A tryptophan on an exposed strand is the landmark of this site on a DUF192 domain-containing protein from Pseudomonadota. A histidine, a phenylalanine and several arginines share the surface with it.

Target sequence: MRGGRVHFFDGARRVAGLAAQRTETLLERSRGLLGRDPLAAGDGLLITPCNAVHTFGMGYPIDLVYVARDRRVRKIVSGLRPRRLSWCPGAHAVLELAAGAAARLQLNEGLRMEWCDHA

Starting 72-residue minibinder: QEIENGEFDGKPATAPVGEDITLILYKNEVTAKEGTKYATFTKKGNKITKEEKKFKDPSAIEFAKSIAEHLN

This is the structural model for those sequences.
Amino acid sequence: MRGGRVHFFDGARRVAGLAAQRTETLLERSRGLLGRDPLAAGDGLLITPCNAVHTFGMGYPIDLVYVARDRRVRKIVSGLRPRRLSWCPGAHAVLELAAGAAARLQLNEGLRMEWCDHA
Amino acid sequence: QEIENGEFDGKPATAPVGEDITLILYKNEVTAKEGTKYATFTKKGNKITKEEKKFKDPSAIEFAKSIAEHLN
Repeated sequence: MRGGRVHFFDGARRVAGLAAQRTETLLERSRGLLGRDPLAAGDGLLITPCNAVHTFGMGYPIDLVYVARDRRVRKIVSGLRPRRLSWCPGAHAVLELAAGAAARLQLNEGLRMEWCDHA
Repeated sequence: QEIENGEFDGKPATAPVGEDITLILYKNEVTAKEGTKYATFTKKGNKITKEEKKFKDPSAIEFAKSIAEHLN
């Protein structure tokens, strides 16, 4: 895992941002949030490369933001409940958020997502 | 039946994950299919074959194992 921030843009205008961890290994990508505490309301987990998520073994819902290789948001899943599968053909990354966070950040399809490492 | 965002009830269900990967869930088993290659996993272990190591996408194998660990 590595720490940083995620920013969302509508054209040149930054419309949202949050602190996040980014996956670096196959095991991190395949496990996601399993065996970890729930995300804080303002935190995210960026899984890349990735185009599918499961919630078997989780005890709480999450939000998902699927992002394509061109860094555009392709699909947002709000409140994915435990024991479910989700996928997005064409996605290259998934940002996992606390349930309700995508709505609170007012995210929508078509926004550009950028990752910034901590300095 | 494709199972996106639906509750898994043990009946045969599929999920097209990854570029050439289909998952097949049935009872307590998760099978990853890549073309003609198959690998099946359960919570108590896995039915590892030479085909598992021939998968082009090792992420799909780990994803399937992760699901199988938690199906019940």

All structures and binding outcomes here are computed, not measured.

At the start, the binder's first strand lies along target R84, L85 and W87, while its helix runs from target L26 and R29 past H54 to F56. Each variant is made from the best design so far, called the baseline, and compared with it.

What is the binding outcome of S59N?

Prediction: No meaningful shift. On the binder's helix, asparagine keeps serine's hydrogen bond to target R29 and reaches target L26, which binder P58 lets go. Binder E4 and S66 add contacts with target S86 and S30, respectively, to no net benefit. The baseline stays.

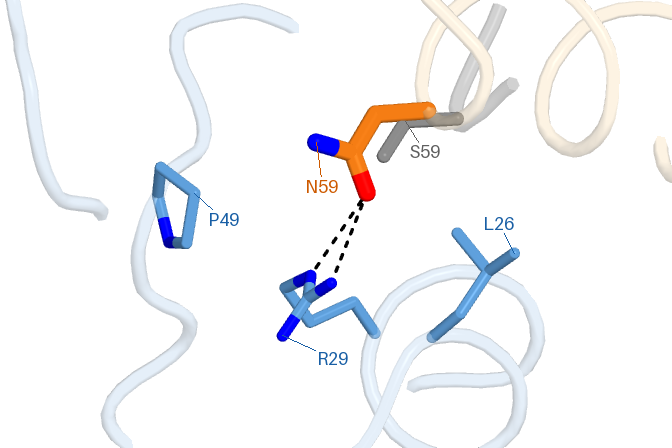
S59N beside target L26, R29 and P49, with the old side chain gray, the new one orange and target residues blue. The close-ups each come from a single predicted structure, whose polar contacts are dashed; the text goes by what most predictions agree on, which may be fewer bonds.

I need a binder at least as good as the baseline. Does I3L clear that bar?

Prediction: Yes, it matches it. In the first strand, isoleucine rests against target L85. Leucine does too, while also pairing backbones with L85 and touching target W87. Either hydrophobic side chain seems to serve, and I3 stays.

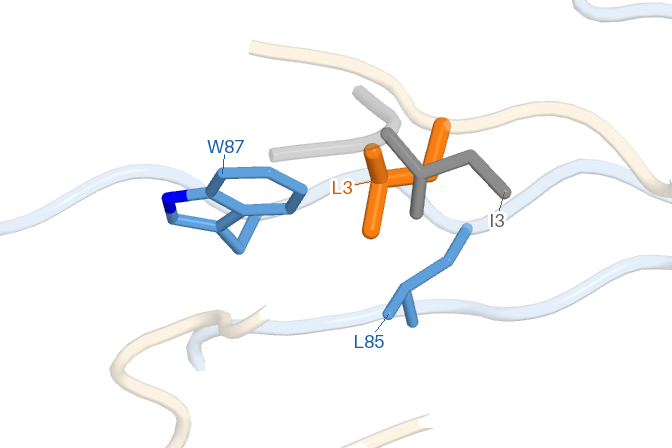
I3L beside target L85 and W87.

Is it true, as my colleague thinks, that I67Q binds more poorly than the baseline?

Prediction: Yes, far more poorly. Binder I67 extends from the helix onto target H54 and F56, and with glutamine no reliable bound arrangement emerges. A polar amide is probably a poor substitute for hydrocarbon against these rings.

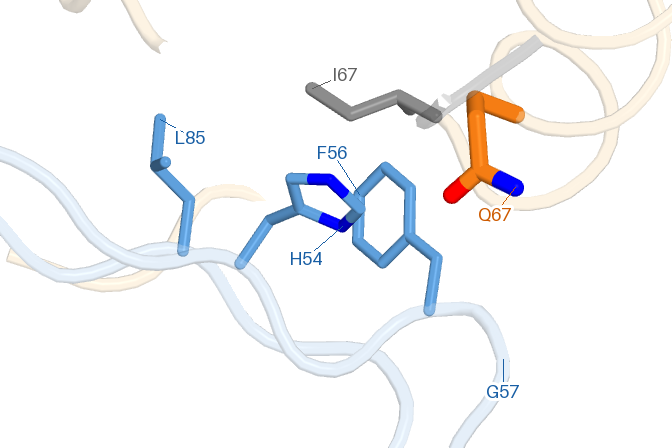
I67Q among target H54, F56, G57 and L85.

Does I3K/E4N improve recognition of the target?

Prediction: No, recognition worsens. Lysine pairs backbones with target L85 and touches target W87, but gives up isoleucine's packing against L85. Binder E4 has a salt bridge to target K75 and contacts W87, whereas asparagine only grazes target R84 and L85. Either strand change could be responsible.

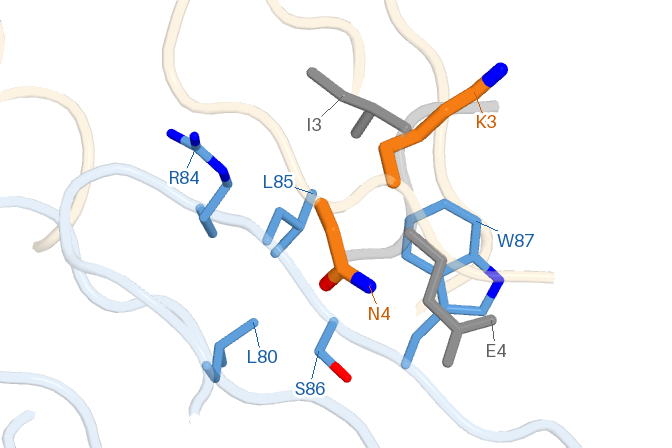
I3K/E4N near target R84, L85 and W87, with the old binder laid onto the new pose.

What does E2P/F63L do to binding?

Prediction: It reduces it. Binder E2 leans on target W87, while proline, generally awkward in strands, makes no lasting contact. On the helix, F63 covers target A52, V53, H54 and L85, but leucine merely brushes the target. An underfilled patch is a plausible cause, though the changes are not separated.

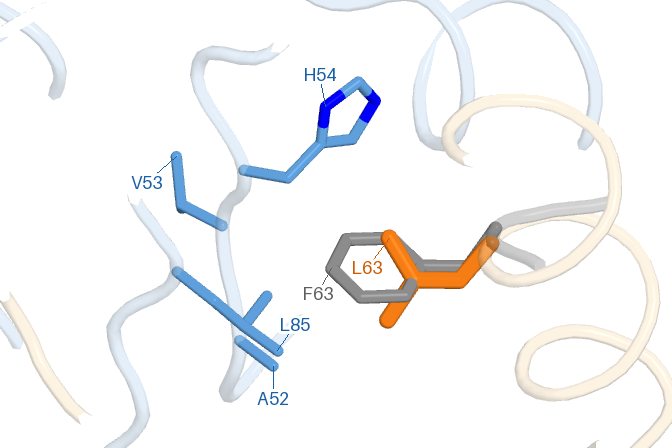
F63L against target A52, V53, H54 and L85.

Is A68V at least as good as the baseline?

Prediction: Yes, it is about level. Neither residue at this helix position keeps contact with the target, which may be why the extra bulk matters little. The change is not kept.

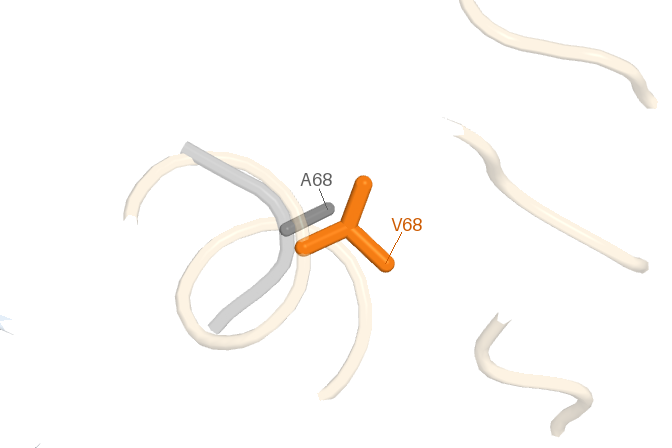
A68V, with no target residue close enough to draw.

My colleague expects V17I/L71F to weaken binding. Does it?

Prediction: No, binding is comparable. Binder position 17, in the second strand, still meets target A52, and position 71, just past the helix, still meets target F56. The latter's backbone hydrogen bond to target R83 goes, as does binder P58's contact with target L26. The larger side chains seem tolerated, but the baseline stays.

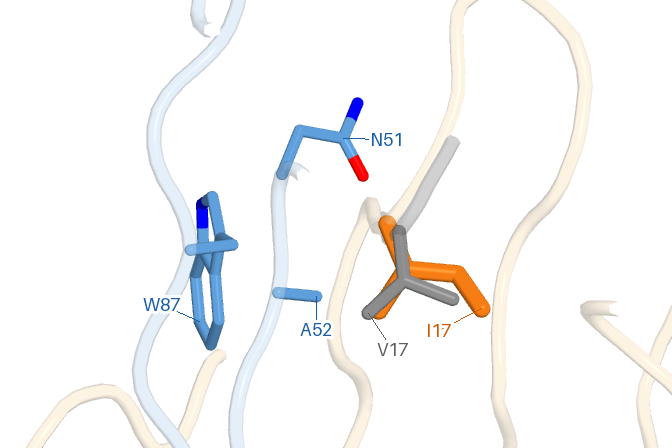
V17I near target N51, A52 and W87.

Does E4R confer better recognition of the target?

Prediction: Yes, recognition improves, and this variant becomes the baseline. Glutamate's links to target K75 and W87 give way to arginine lying against target R84, despite their like charges, and binder N72 gains a hydrogen bond to target R83. The first strand also sits differently: binder Q1 pairs backbones with target W87, and binder N5 with target R83 instead of L85. This shifted pairing may outweigh the repulsion.

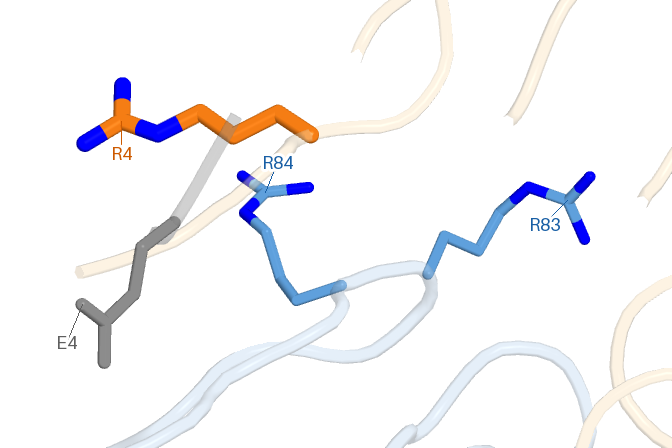
E4R beside target R83 and R84, with the old binder laid onto the new pose.

What is the binding outcome of P16A/E62Q?

Prediction: A large reduction. Proline in the second strand rests on target W87, which alanine hardly reaches. On the helix, glutamine keeps glutamate's contact with target L26. Binder Q1, N5 and N72 also lose interactions with target W87, F56 and R83, respectively. Looser packing around the tryptophan may matter, but so may the lost charge.

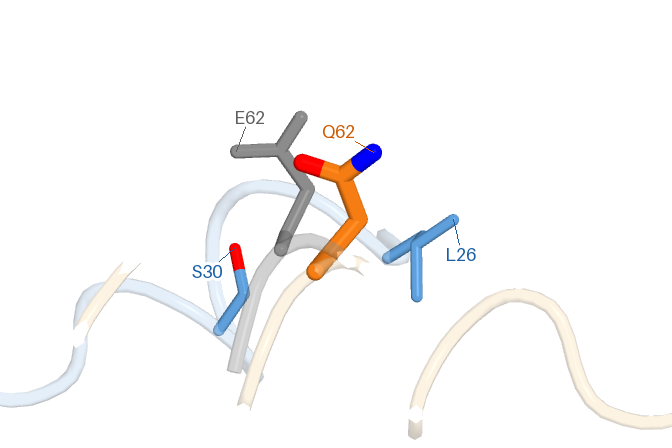
E62Q beside target L26 and S30.

I need to match the baseline or beat it. Does Q1Y manage that?

Prediction: No, it falls far short. At the binder's tip, glutamine pairs backbones with target W87 and nestles against W87 and P89. Tyrosine only skims target K75, and binder E2 and N5 lose contacts too, suggesting that the ring unsettles the whole strand.

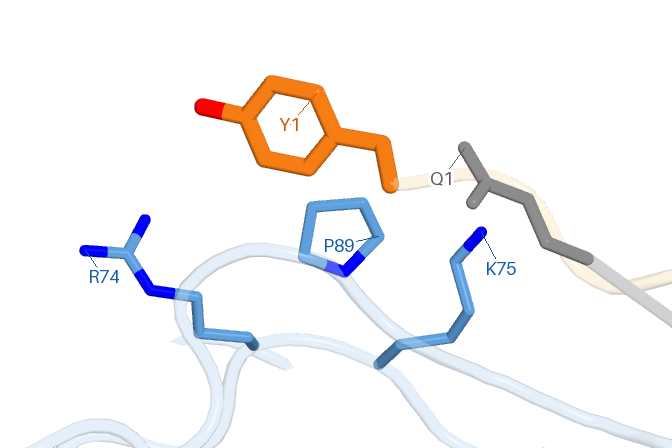
Q1Y near target R74, K75 and P89, with the old binder laid onto the new pose.

Is my colleague right to expect poorer binding from Q1I/P16E?

Prediction: Yes, binding is poorer. Isoleucine still touches target W87, but its backbone pairs with target L85 instead. Glutamate keeps little of proline's contact with W87, and binder R4 and N5 lose interactions. The strand appears to slip, though neither change can be singled out.

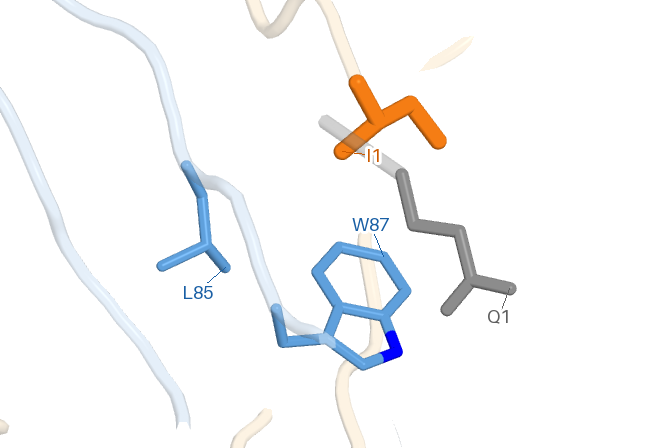
Q1I beside target L85 and W87, with the old binder laid onto the new pose.

Does N5S/H70N improve recognition?

Prediction: Yes, it improves, and both changes join the baseline. Serine, just after the first strand, keeps the backbone pairing with target R83 but no longer touches target F56. Asparagine at the helix end sits against target F56 and G57, as histidine does. Binder positions 70 and 72 lose hydrogen bonds to R83, so the contacts do not explain the gain.

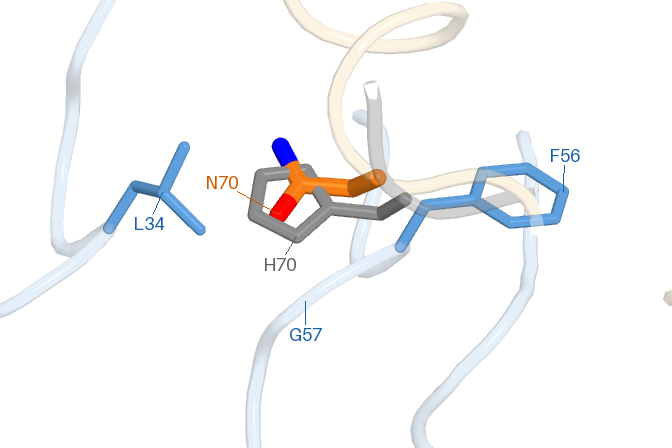
H70N beside target L34, F56 and G57.

How does binding respond to S59N/N70H?

Prediction: With a large reduction. Binder N59 keeps the bond to target R29 and adds target L26, and H70 still meets target F56 and G57. Farther off, binder E2 loses its packing and salt bridge with target R84. Since S59N alone is neutral in the starting design, suspicion falls on the histidine, though the baseline now differs.

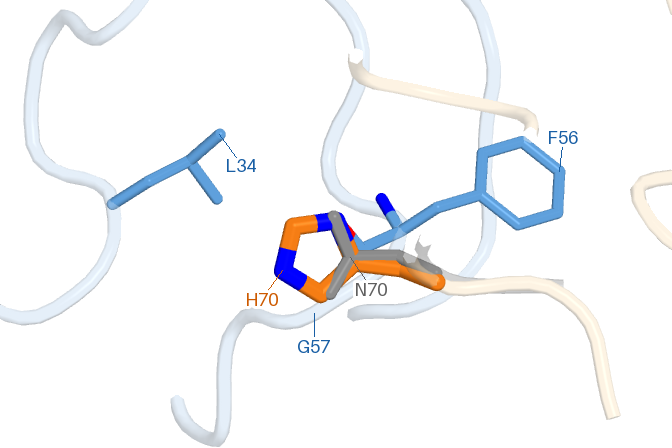
N70H beside target L34, F56 and G57.

Does E19Q/I67V clear the bar set by the baseline?

Prediction: No, it falls short. Loop position 19 has no lasting target contact before or after, and valine touches target H54 and F56 just as isoleucine does. Being smaller, it may fill that space less well, but an effect of E19Q cannot be excluded.

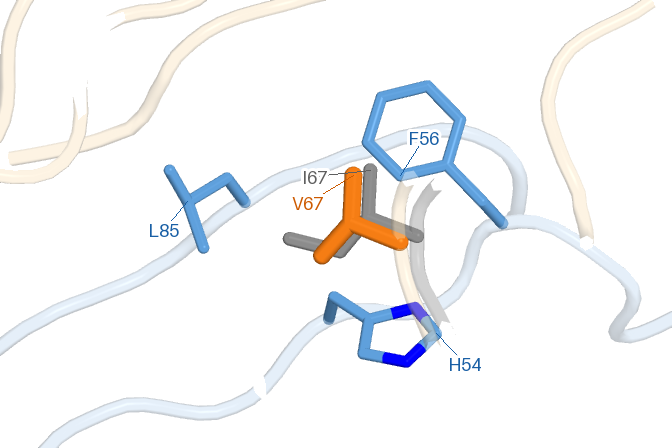
I67V against target H54, F56 and L85.

My colleague thinks I21T/T36D binds more poorly than the baseline. Would you agree?

Prediction: No, it binds more strongly, and both changes are carried forward. Neither position 21, in the third strand, nor loop position 36 holds a target contact before or after. Elsewhere, the backbone of binder G18 gains a hydrogen bond to target N51, and binder P58 meets target L26. The benefit is presumably indirect and cannot be assigned to one change.

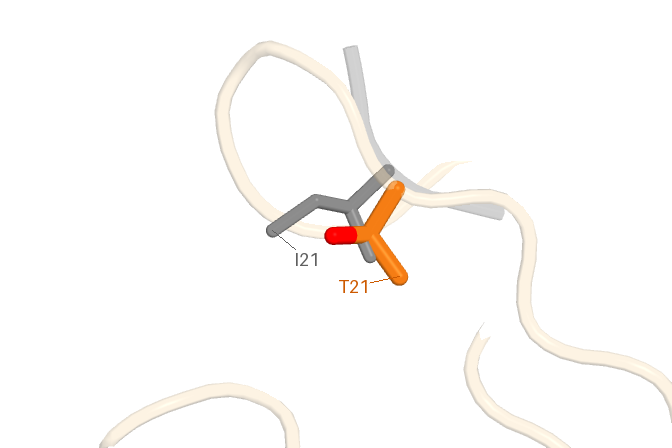
I21T, with no target residue close enough to draw.

Does Q1W give better recognition of the target?

Prediction: No, recognition worsens greatly. Tryptophan lies against target K75, C88 and P89 but lacks glutamine's backbone pairing with target W87. Binder E69 gains a salt bridge to target R31, while binder P58 leaves target L26. The tyrosine and isoleucine variants lose the same pairing, which suggests that it matters.

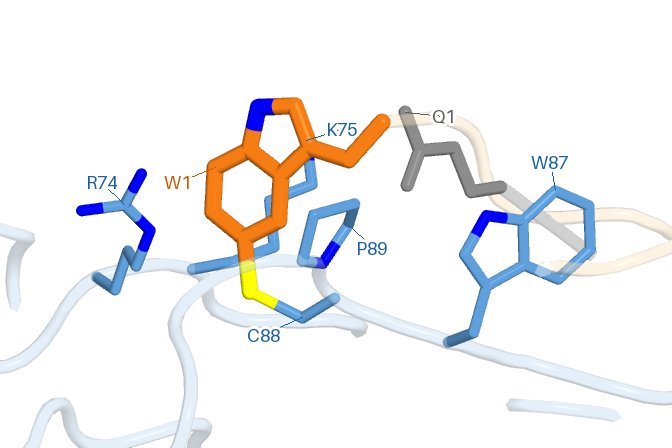
Q1W near target K75, W87, C88 and P89, with the old binder laid onto the new pose.

What is the binding outcome of E2W/I67G?

Prediction: A large reduction, with no dependable model of the complex. In the baseline, binder E2 touches target L80 and forms a salt bridge with target R84, which tryptophan cannot make. Glycine removes the side chain covering target H54 and F56 and tends to destabilize helices. Either loss could contribute.

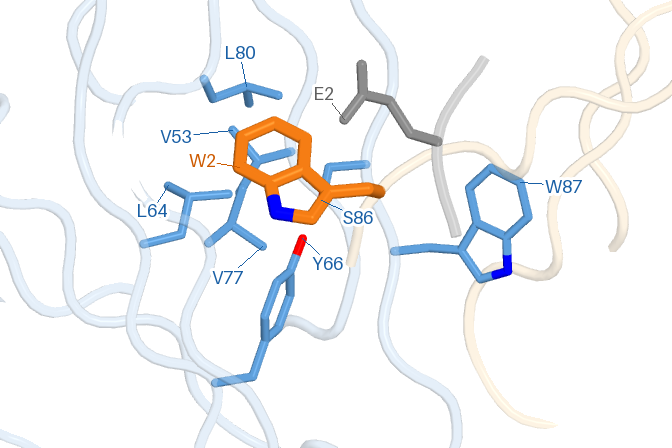
E2W near target V53, L80, S86 and W87, with the variant laid onto the earlier design's pose.

Does E2S/I67R at least equal the baseline?

Prediction: No, it falls far short, and its placement on the target is uncertain. Serine lacks the charge that pairs binder E2 with target R84, while arginine puts a charge where I67 makes nonpolar contact with target H54 and F56. Both are plausible liabilities.

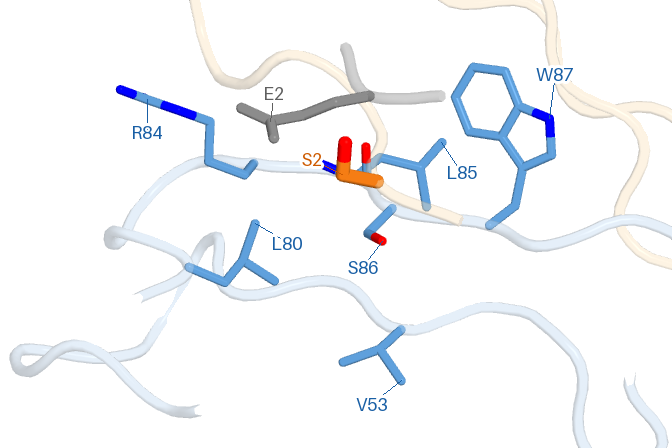
E2S near target L80, R84, L85 and W87, with the variant laid onto the earlier design's pose.

Is I67Q weaker than the present baseline, as my colleague expects?

Prediction: Yes, far weaker. Isoleucine still lies against target H54 and F56, and glutamine again leaves no trustworthy bound structure. The changes adopted elsewhere apparently do not relieve the need for a hydrophobic side chain here.

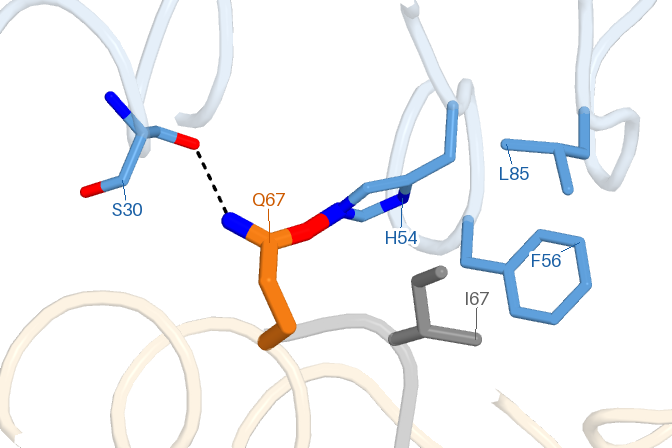
I67Q among target S30, H54, F56 and L85.

The best design overall carries E4R/N5S/I21T/T36D/H70N. It is predicted to bind far better than the start, and its interface is modelled with confidence.

Final sequence: QEIRSGEFDGKPATAPVGEDTTLILYKNEVTAKEGDKYATFTKKGNKITKEEKKFKDPSAIEFAKSIAENLN

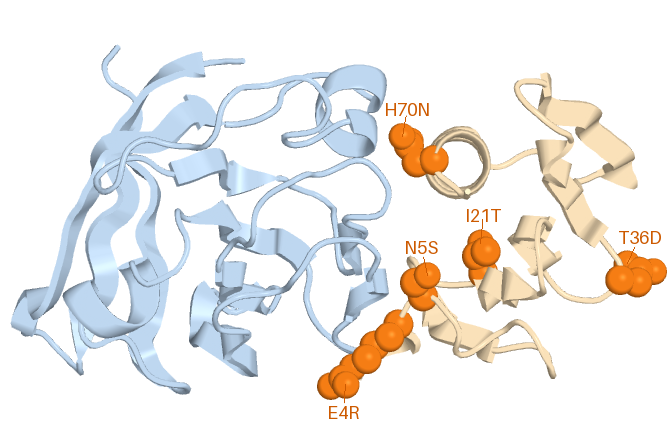
The whole final complex, with the target pale blue, the binder pale orange and side chains that differ from the start as orange spheres.

The predictions favor a binder that pairs a strand with the target and sets a hydrophobic helix face beside it. Binder Q1, I3 and S5 pair backbones with target W87, L85 and R83, respectively. Glutamine is preferred at position 1, isoleucine or leucine suits position 3, and arginine beats glutamate at position 4. E2 supplies a negative charge for target R84, and P16 a compact ring for target W87, although both are tested only alongside other changes.

On the helix, the clearest preference is isoleucine at position 67, against target H54 and F56. Paired changes also support an aromatic F63 over target A52, V53, H54 and L85, the small polar S5 together with N70, and T21 with D36 away from the interface. The predictions argue against large aromatics at binder position 1, against polar, charged or smaller residues at 67 and, more tentatively, against trimming the side chains at 16 and 63.